Researcher: This site on a Terrabacteria tRNA-binding protein mixes exposed hydrophobic side chains with charged ones, mostly along strands. How does an antibody Fv cover the first while accommodating the second?

The target is: MNDIDLRVGVILSAEEFPEARRPAWKLLIHVGPLGTLRSSAQITRYPREELVGRRVVVAVNLGEKQIANFISQCLVLAAVDDEGTPYLLGVDEGAEPGQRVA

The starting Fv is: VH: EVQLVESGGGLVKPGGSLRLSCAASGFTVNDYIMHWVRQTPEKRLEWVATILYKTNIKYFPDSVKGRFTISRDNAKNSLYLQMNSLRAEDTAVYYCARETILDDKQFGLFIDVWGQGTTVTVSS VL: DIVMTQTPLSLSVTPGQPASISCKSSQRVSESPSFNELNWYLQKPGQSPQLLIYYASNRFSGVPDRFSGSGSGTDFTLKISRVEAEDVGVYYCMQQKSPPYTFGGGTKVEIK

A model of the two together, with the target as the first chain:
Amino acid sequence: MNDIDLRVGVILSAEEFPEARRPAWKLLIHVGPLGTLRSSAQITRYPREELVGRRVVVAVNLGEKQIANFISQCLVLAAVDDEGTPYLLGVDEGAEPGQRVA
Amino acid sequence: EVQLVESGGGLVKPGGSLRLSCAASGFTVNDYIMHWVRQTPEKRLEWVATILYKTNIKYFPDSVKGRFTISRDNAKNSLYLQMNSLRAEDTAVYYCARETILDDKQFGLFIDVWGQGTTVTVSS
Amino acid sequence: DIVMTQTPLSLSVTPGQPASISCKSSQRVSESPSFNELNWYLQKPGQSPQLLIYYASNRFSGVPDRFSGSGSGTDFTLKISRVEAEDVGVYYCMQQKSPPYTFGGGTKVEIK
């Protein structure tokens, strides 16, 4: 039985992803010693400029996923309401990229 | 034209301090991840500092951690390396370097531009 | 720290002949099989390093097609199919998987 490996990440870039089936951003996420990971995240309710520099929580051990023409390497975590609206999990500014979330 | 020009190198005694500058043109420093990389007299390349844009998150190898700090001045479009408690092994040519984002196909990061370097000599 | 080991330390090559440089890392330099965070740089005499190959196998803009990179995981190779006089210098591999970023020791290429 595998545990989910959750880490602090910092979004470095958020770009348009028109090839995605559902509205999504393409993200580059710095995860400290784990390097920079790519993610596709359905969080377009957040403007791209608001996302850059933001600390997020990412799951890093779920494997790669092909999404259209893009390979996603991690999952950005969000709380989701009954209507499917995502609310990003955040971390205080004192946390460093790559720190484990327990 | 993208260009990085380092300055501030010189001769300094062990235990001394020195501040290196890197003036950027053709791009905005705050939009990129920036690094300092040094080349020893033996021609080995050593990474010494990184600053992420917008968050001021900084990384250093253990060899310089606590002695060096990296910063930028967005108004002057410049990057700095403050070096304190210098040692003989810090003698090197110091380069500033820009890390850029790949196009959509690979969507990743790599160092694509290096400055010309500035020489720091730490000697009794 | 990921240790990057380059071999050989130097090459003396007749113009027009191939050259091959090996770079071996002490740990995997990719987060997955699809991404190899290994770059190659050339430092020509009197110059700063310049990018040749990124992500193990992609030629940077303006780099001649006689340069090619290959490998994955821990074993990487840079090949020059026909060495020219302008290819003289020191070649470095670099891992950018995560800090501390580290370089190979360099391979000096000279013309015979």

Modeller: Structures and outcomes here are computed, with each mutation's effect inferred from a predicted interface rather than measured. Numbering is sequential along each chain. HC and LC mark the antibody's heavy and light chains, and unlabelled residues belong to the target.

Researcher: What does HC phenylalanine 107 to tyrosine do in CDR-H3?

Modeller: It makes little difference. Either ring lies against Glu15, Lys26, Leu27, Leu28 and Phe70. Tyrosine adds hydrogen bonds to Ser13 and the Lys26 backbone, which may only repay the cost of desolvating its hydroxyl. Phenylalanine stays.

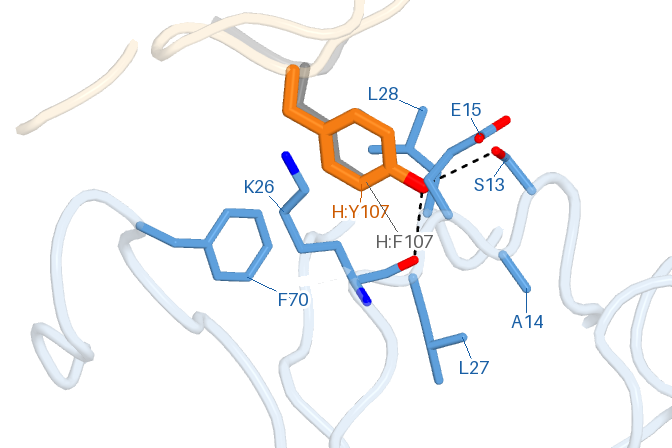
HC phenylalanine 107 (gray) to tyrosine (orange), with target residues including Ser13, Lys26 and Phe70 in blue. Each close-up shows one of several predicted models, with close polar atoms joined by dashes; the text goes by what most predictions agree on, which may be fewer bonds.

Researcher: And LC phenylalanine 35 to leucine, in CDR-L1?

Modeller: The variant ties with the parent sequence and is set aside. Leucine touches the same Arg38, Ile71 and Gln73, so aromaticity seems unnecessary.

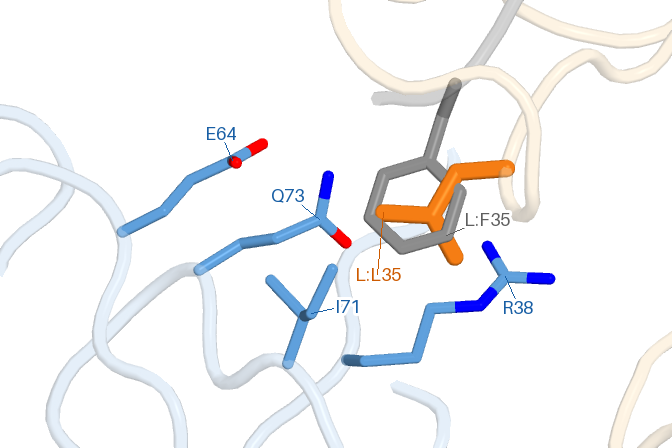
LC phenylalanine 35 to leucine, beside Arg38, Ile71 and Gln73.

Researcher: LC glutamate 31 to threonine, in that loop?

Modeller: This is expected to help, and joins the parent sequence. Threonine keeps the Leu37 contact and adds a hydrogen bond to Gln73, plausibly suiting this mixed patch better than a carboxylate. Elsewhere, HC Asp103 gains a salt bridge with Lys26.

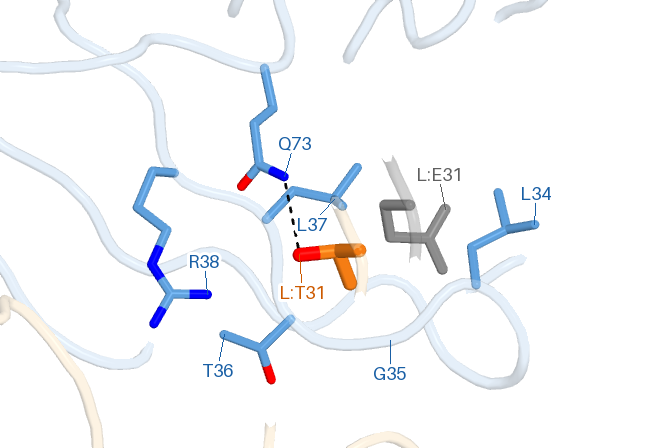
LC glutamate 31 to threonine, near Leu37 and Gln73.

Researcher: What about HC tyrosine 59 to arginine, in CDR-H2?

Modeller: It underperforms in silico. Tyrosine rests against His30 and hydrogen-bonds to it. Arginine instead pairs with Glu96, a salt bridge that apparently cannot make up the loss.

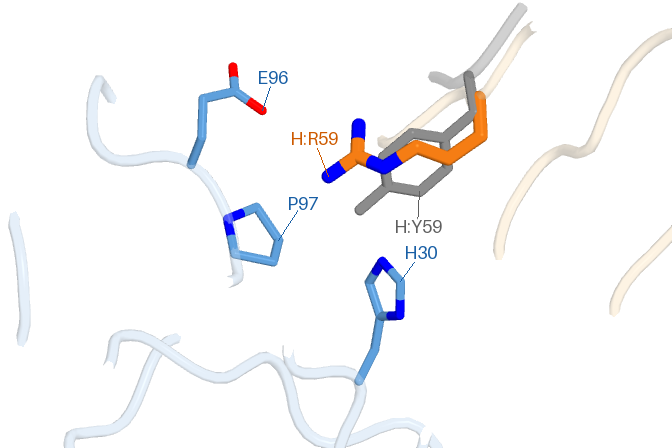
HC tyrosine 59 to arginine, with His30 and Glu96.

Researcher: HC lysine 54 to phenylalanine, also in CDR-H2?

Modeller: The prediction hardly moves, so lysine remains. Lysine grazes Glu49 and Val52, and phenylalanine only brushes Val52, probably burying little surface.

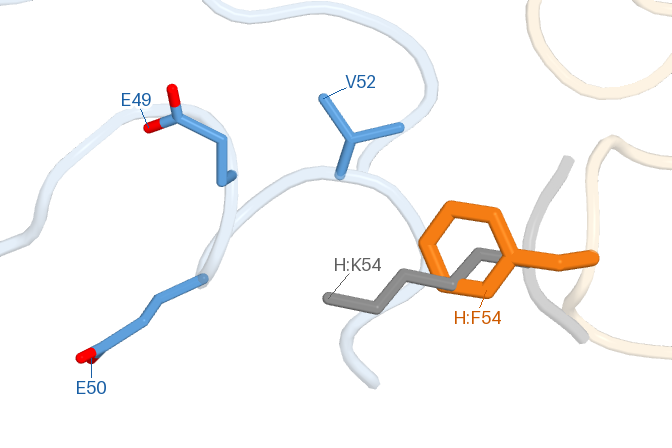
HC lysine 54 to phenylalanine, near Glu49 and Val52.

Researcher: How does LC serine 32 to tyrosine fare in CDR-L1?

Modeller: It is expected to hurt badly. Serine's hydrogen bond to Glu64 gives way to ring contacts with Glu64 and Ile71. LC Thr31 loses Leu37 and LC Phe35 loses Ile71, suggesting that the bulk displaces its neighbours.

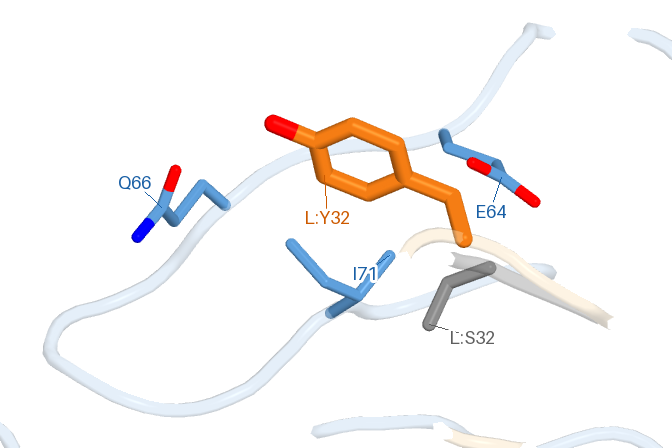
LC serine 32 to tyrosine near Glu64 and Ile71, with the old binder overlaid on the new pose.

Researcher: And LC serine 32 to arginine?

Modeller: That underperforms the parent sequence in silico. Despite its opposite charge, arginine settles on neither Glu64 nor any other target residue. Both replacements forfeit serine's hydrogen bond, a likely shared cost.

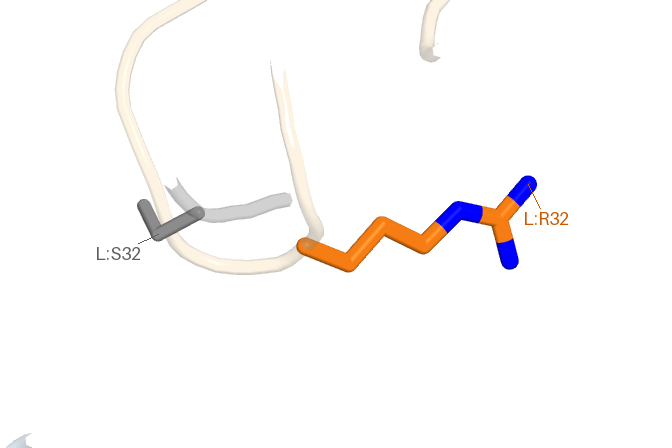
LC serine 32 to arginine, with the old binder overlaid on the new pose.

Researcher: HC phenylalanine 107 to tryptophan?

Modeller: No real change is predicted, and phenylalanine is kept. Tryptophan preserves the packing and the backbone hydrogen bond to Arg38 and reaches Ser13, while HC Asp103 loses its salt bridge. The site seems to accept various aromatic rings.

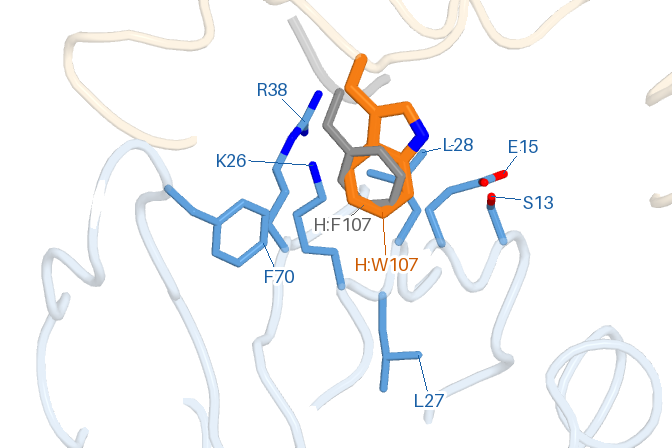
HC phenylalanine 107 to tryptophan, among Ser13, Leu28, Arg38 and Phe70.

Researcher: What follows from HC tyrosine 53 to asparagine, in CDR-H2?

Modeller: It outperforms by a wide margin in silico and becomes the parent sequence. Tyrosine at this stage only leans on Val52, whereas asparagine hydrogen-bonds to the Leu12 backbone. HC Leu52, HC Lys54 and HC Ile57 pick up His30, Val52 and Pro97 respectively, so the smaller residue may let the loop seat better.

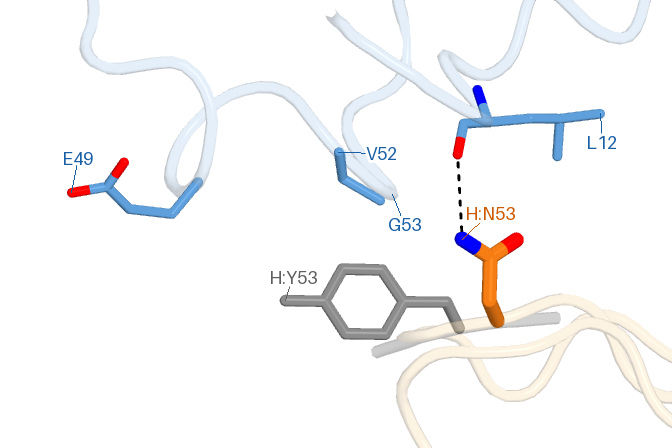
HC tyrosine 53 to asparagine, beside Leu12 and Val52.

Researcher: HC tyrosine 59 to phenylalanine?

Modeller: The effect is neutral, and tyrosine stays. Phenylalanine gives up the His30 hydrogen bond but lies against His30 and Pro97. Given the arginine result, the ring probably matters more than the hydroxyl.

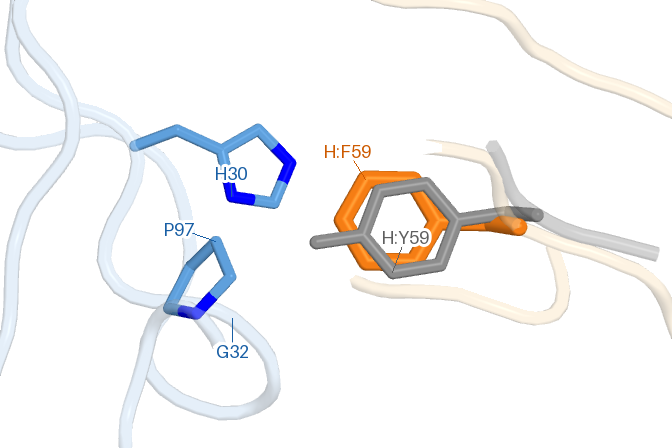
HC tyrosine 59 to phenylalanine, with His30 and Pro97.

Researcher: And HC isoleucine 33 to tyrosine, in CDR-H1?

Modeller: In silico, it underperforms severely. Both residues touch Leu12, but HC Leu52 loses its own contact there. Crowding is possible, though the contacts hardly explain so large a drop.

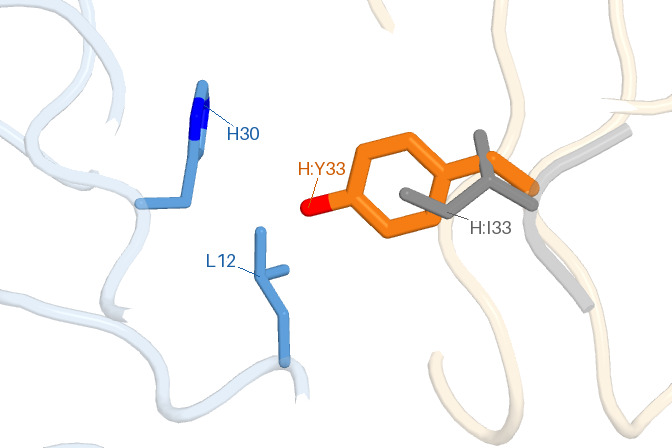
HC isoleucine 33 to tyrosine, near Leu12 and His30.

Researcher: LC serine 98 to tryptophan, in CDR-L3?

Modeller: The mutation is expected to hurt. Tryptophan retains serine's contact with Pro33 and adds Gly32, so the contacts leave the penalty unexplained.

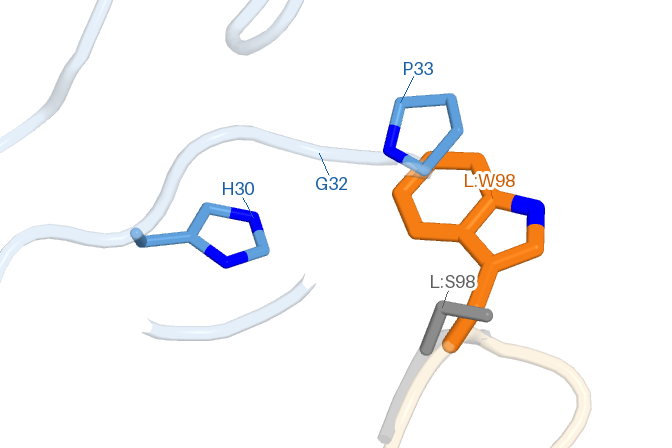
LC serine 98 to tryptophan, beside Gly32 and Pro33.

Researcher: What of HC isoleucine 57 to leucine, in CDR-H2?

Modeller: Leucine underperforms in silico. It still meets Val10 and Pro97 but misses Arg55, suggesting that branching matters even at equal size.

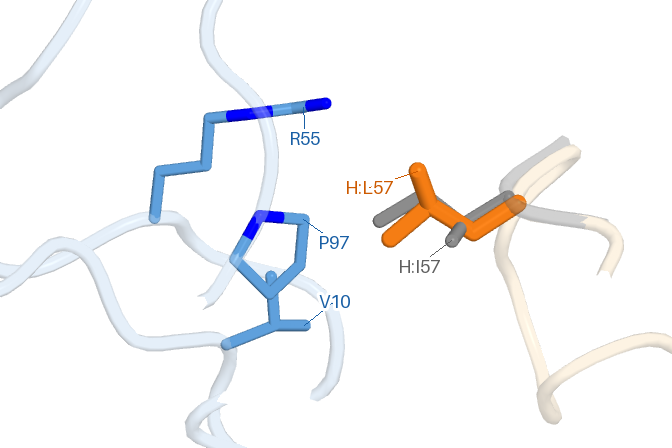
HC isoleucine 57 to leucine, with Val10, Arg55 and Pro97.

Researcher: HC leucine 52 to serine, in the same loop?

Modeller: That is expected to hurt. Leucine spans Leu12 and His30, while serine scarcely reaches Leu12. The pose shifts, and HC Ile33, HC Lys54 and HC Ile57 lose contacts, as though leucine's hydrophobic bulk steadies the region.

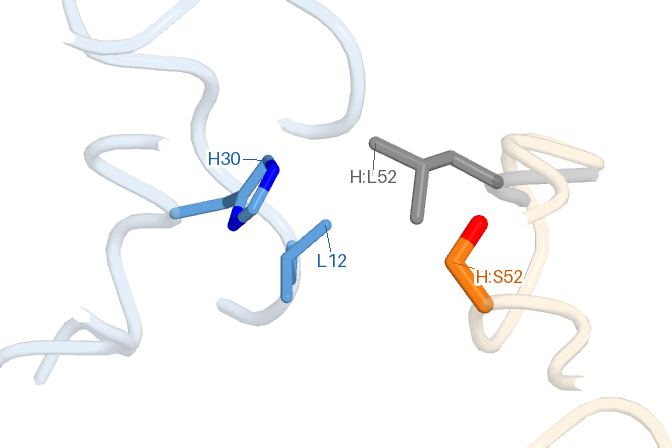
HC leucine 52 to serine, beside Leu12 and His30.

Researcher: And LC phenylalanine 35 to arginine?

Modeller: This variant underperforms in silico. Arginine loses Ile71 and Gln73 and puts positive charge beside Arg38, whose hydrogen bond with LC Tyr55 disappears. Since leucine is tolerated, repulsion and lost nonpolar packing are plausible causes.

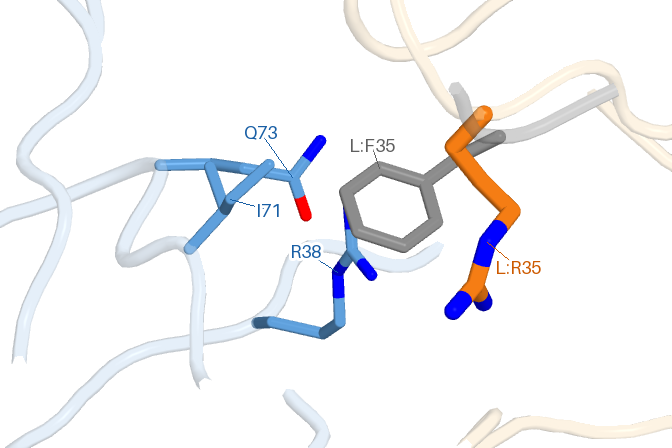
LC phenylalanine 35 to arginine, near Arg38, Ile71 and Gln73.

Researcher: HC aspartate 103 to alanine, in CDR-H3?

Modeller: It comes out level, so aspartate remains. Alanine replaces a close approach of like charges at Glu15 with simple packing, suggesting that this repulsion costs little overall.

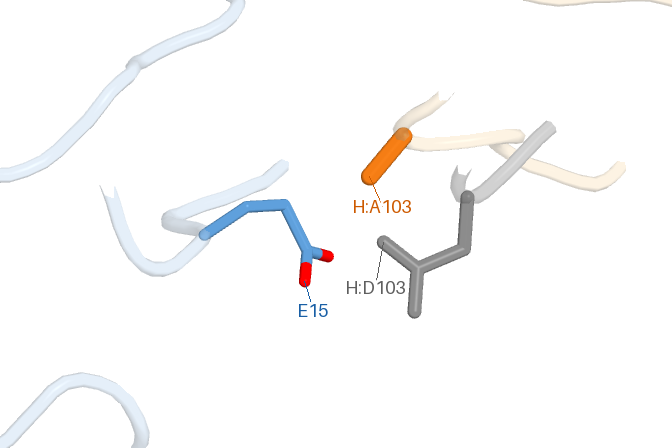
HC aspartate 103 to alanine, beside Glu15.

Researcher: What about HC glycine 108 to lysine, in that loop?

Modeller: It is expected to help and is carried forward. Glycine skims Leu28 and Arg38, and lysine has no lasting target contact, so the benefit may come through loop shape. HC Ile101 gains Leu12 and Leu28, and HC Gln106 hydrogen-bonds to the Asn69 backbone, although HC Ile33 leaves Leu12.

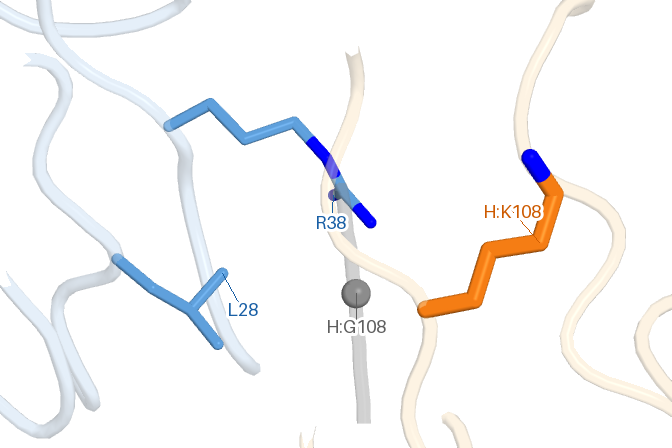
HC glycine 108 to lysine, with Leu28 and Arg38.

Researcher: Which variant is best overall?

Modeller: The one combining LC Thr31, HC Asn53 and HC Lys108. It far outperforms the start in silico, with a confidently predicted interface.

Its sequence is: VH: EVQLVESGGGLVKPGGSLRLSCAASGFTVNDYIMHWVRQTPEKRLEWVATILNKTNIKYFPDSVKGRFTISRDNAKNSLYLQMNSLRAEDTAVYYCARETILDDKQFKLFIDVWGQGTTVTVSS VL: DIVMTQTPLSLSVTPGQPASISCKSSQRVSTSPSFNELNWYLQKPGQSPQLLIYYASNRFSGVPDRFSGSGSGTDFTLKISRVEAEDVGVYYCMQQKSPPYTFGGGTKVEIK

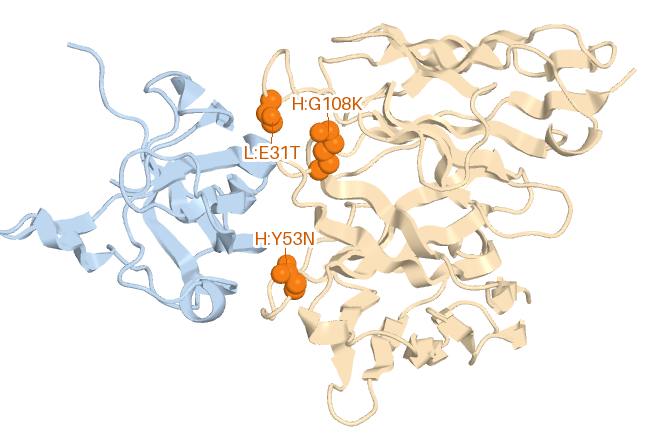
The final complex, with the target pale blue, the binder pale orange and the mutated side chains as orange spheres.

Researcher: What does this target want from a binder?

Modeller: The predictions favor a closely fitted CDR-H2: hydrophobic HC Leu52 over Leu12 and His30, compact polar HC Asn53 at the Leu12 backbone, beta-branched HC Ile57 by Val10, and a ring at HC 59 against His30. In CDR-H3 they favor lysine over glycine at HC 108, and accept phenylalanine, tyrosine or tryptophan at HC 107, against Leu28 and Phe70. CDR-L1 does best with small hydroxyl residues at LC 31 and LC 32, bonding to Gln73 and Glu64, and a nonpolar side chain at LC 35.

They disfavor large rings at LC 32, LC 98, HC 33 and HC 53, arginine at LC 32, LC 35 and HC 59, and shrinking HC Leu52 to serine.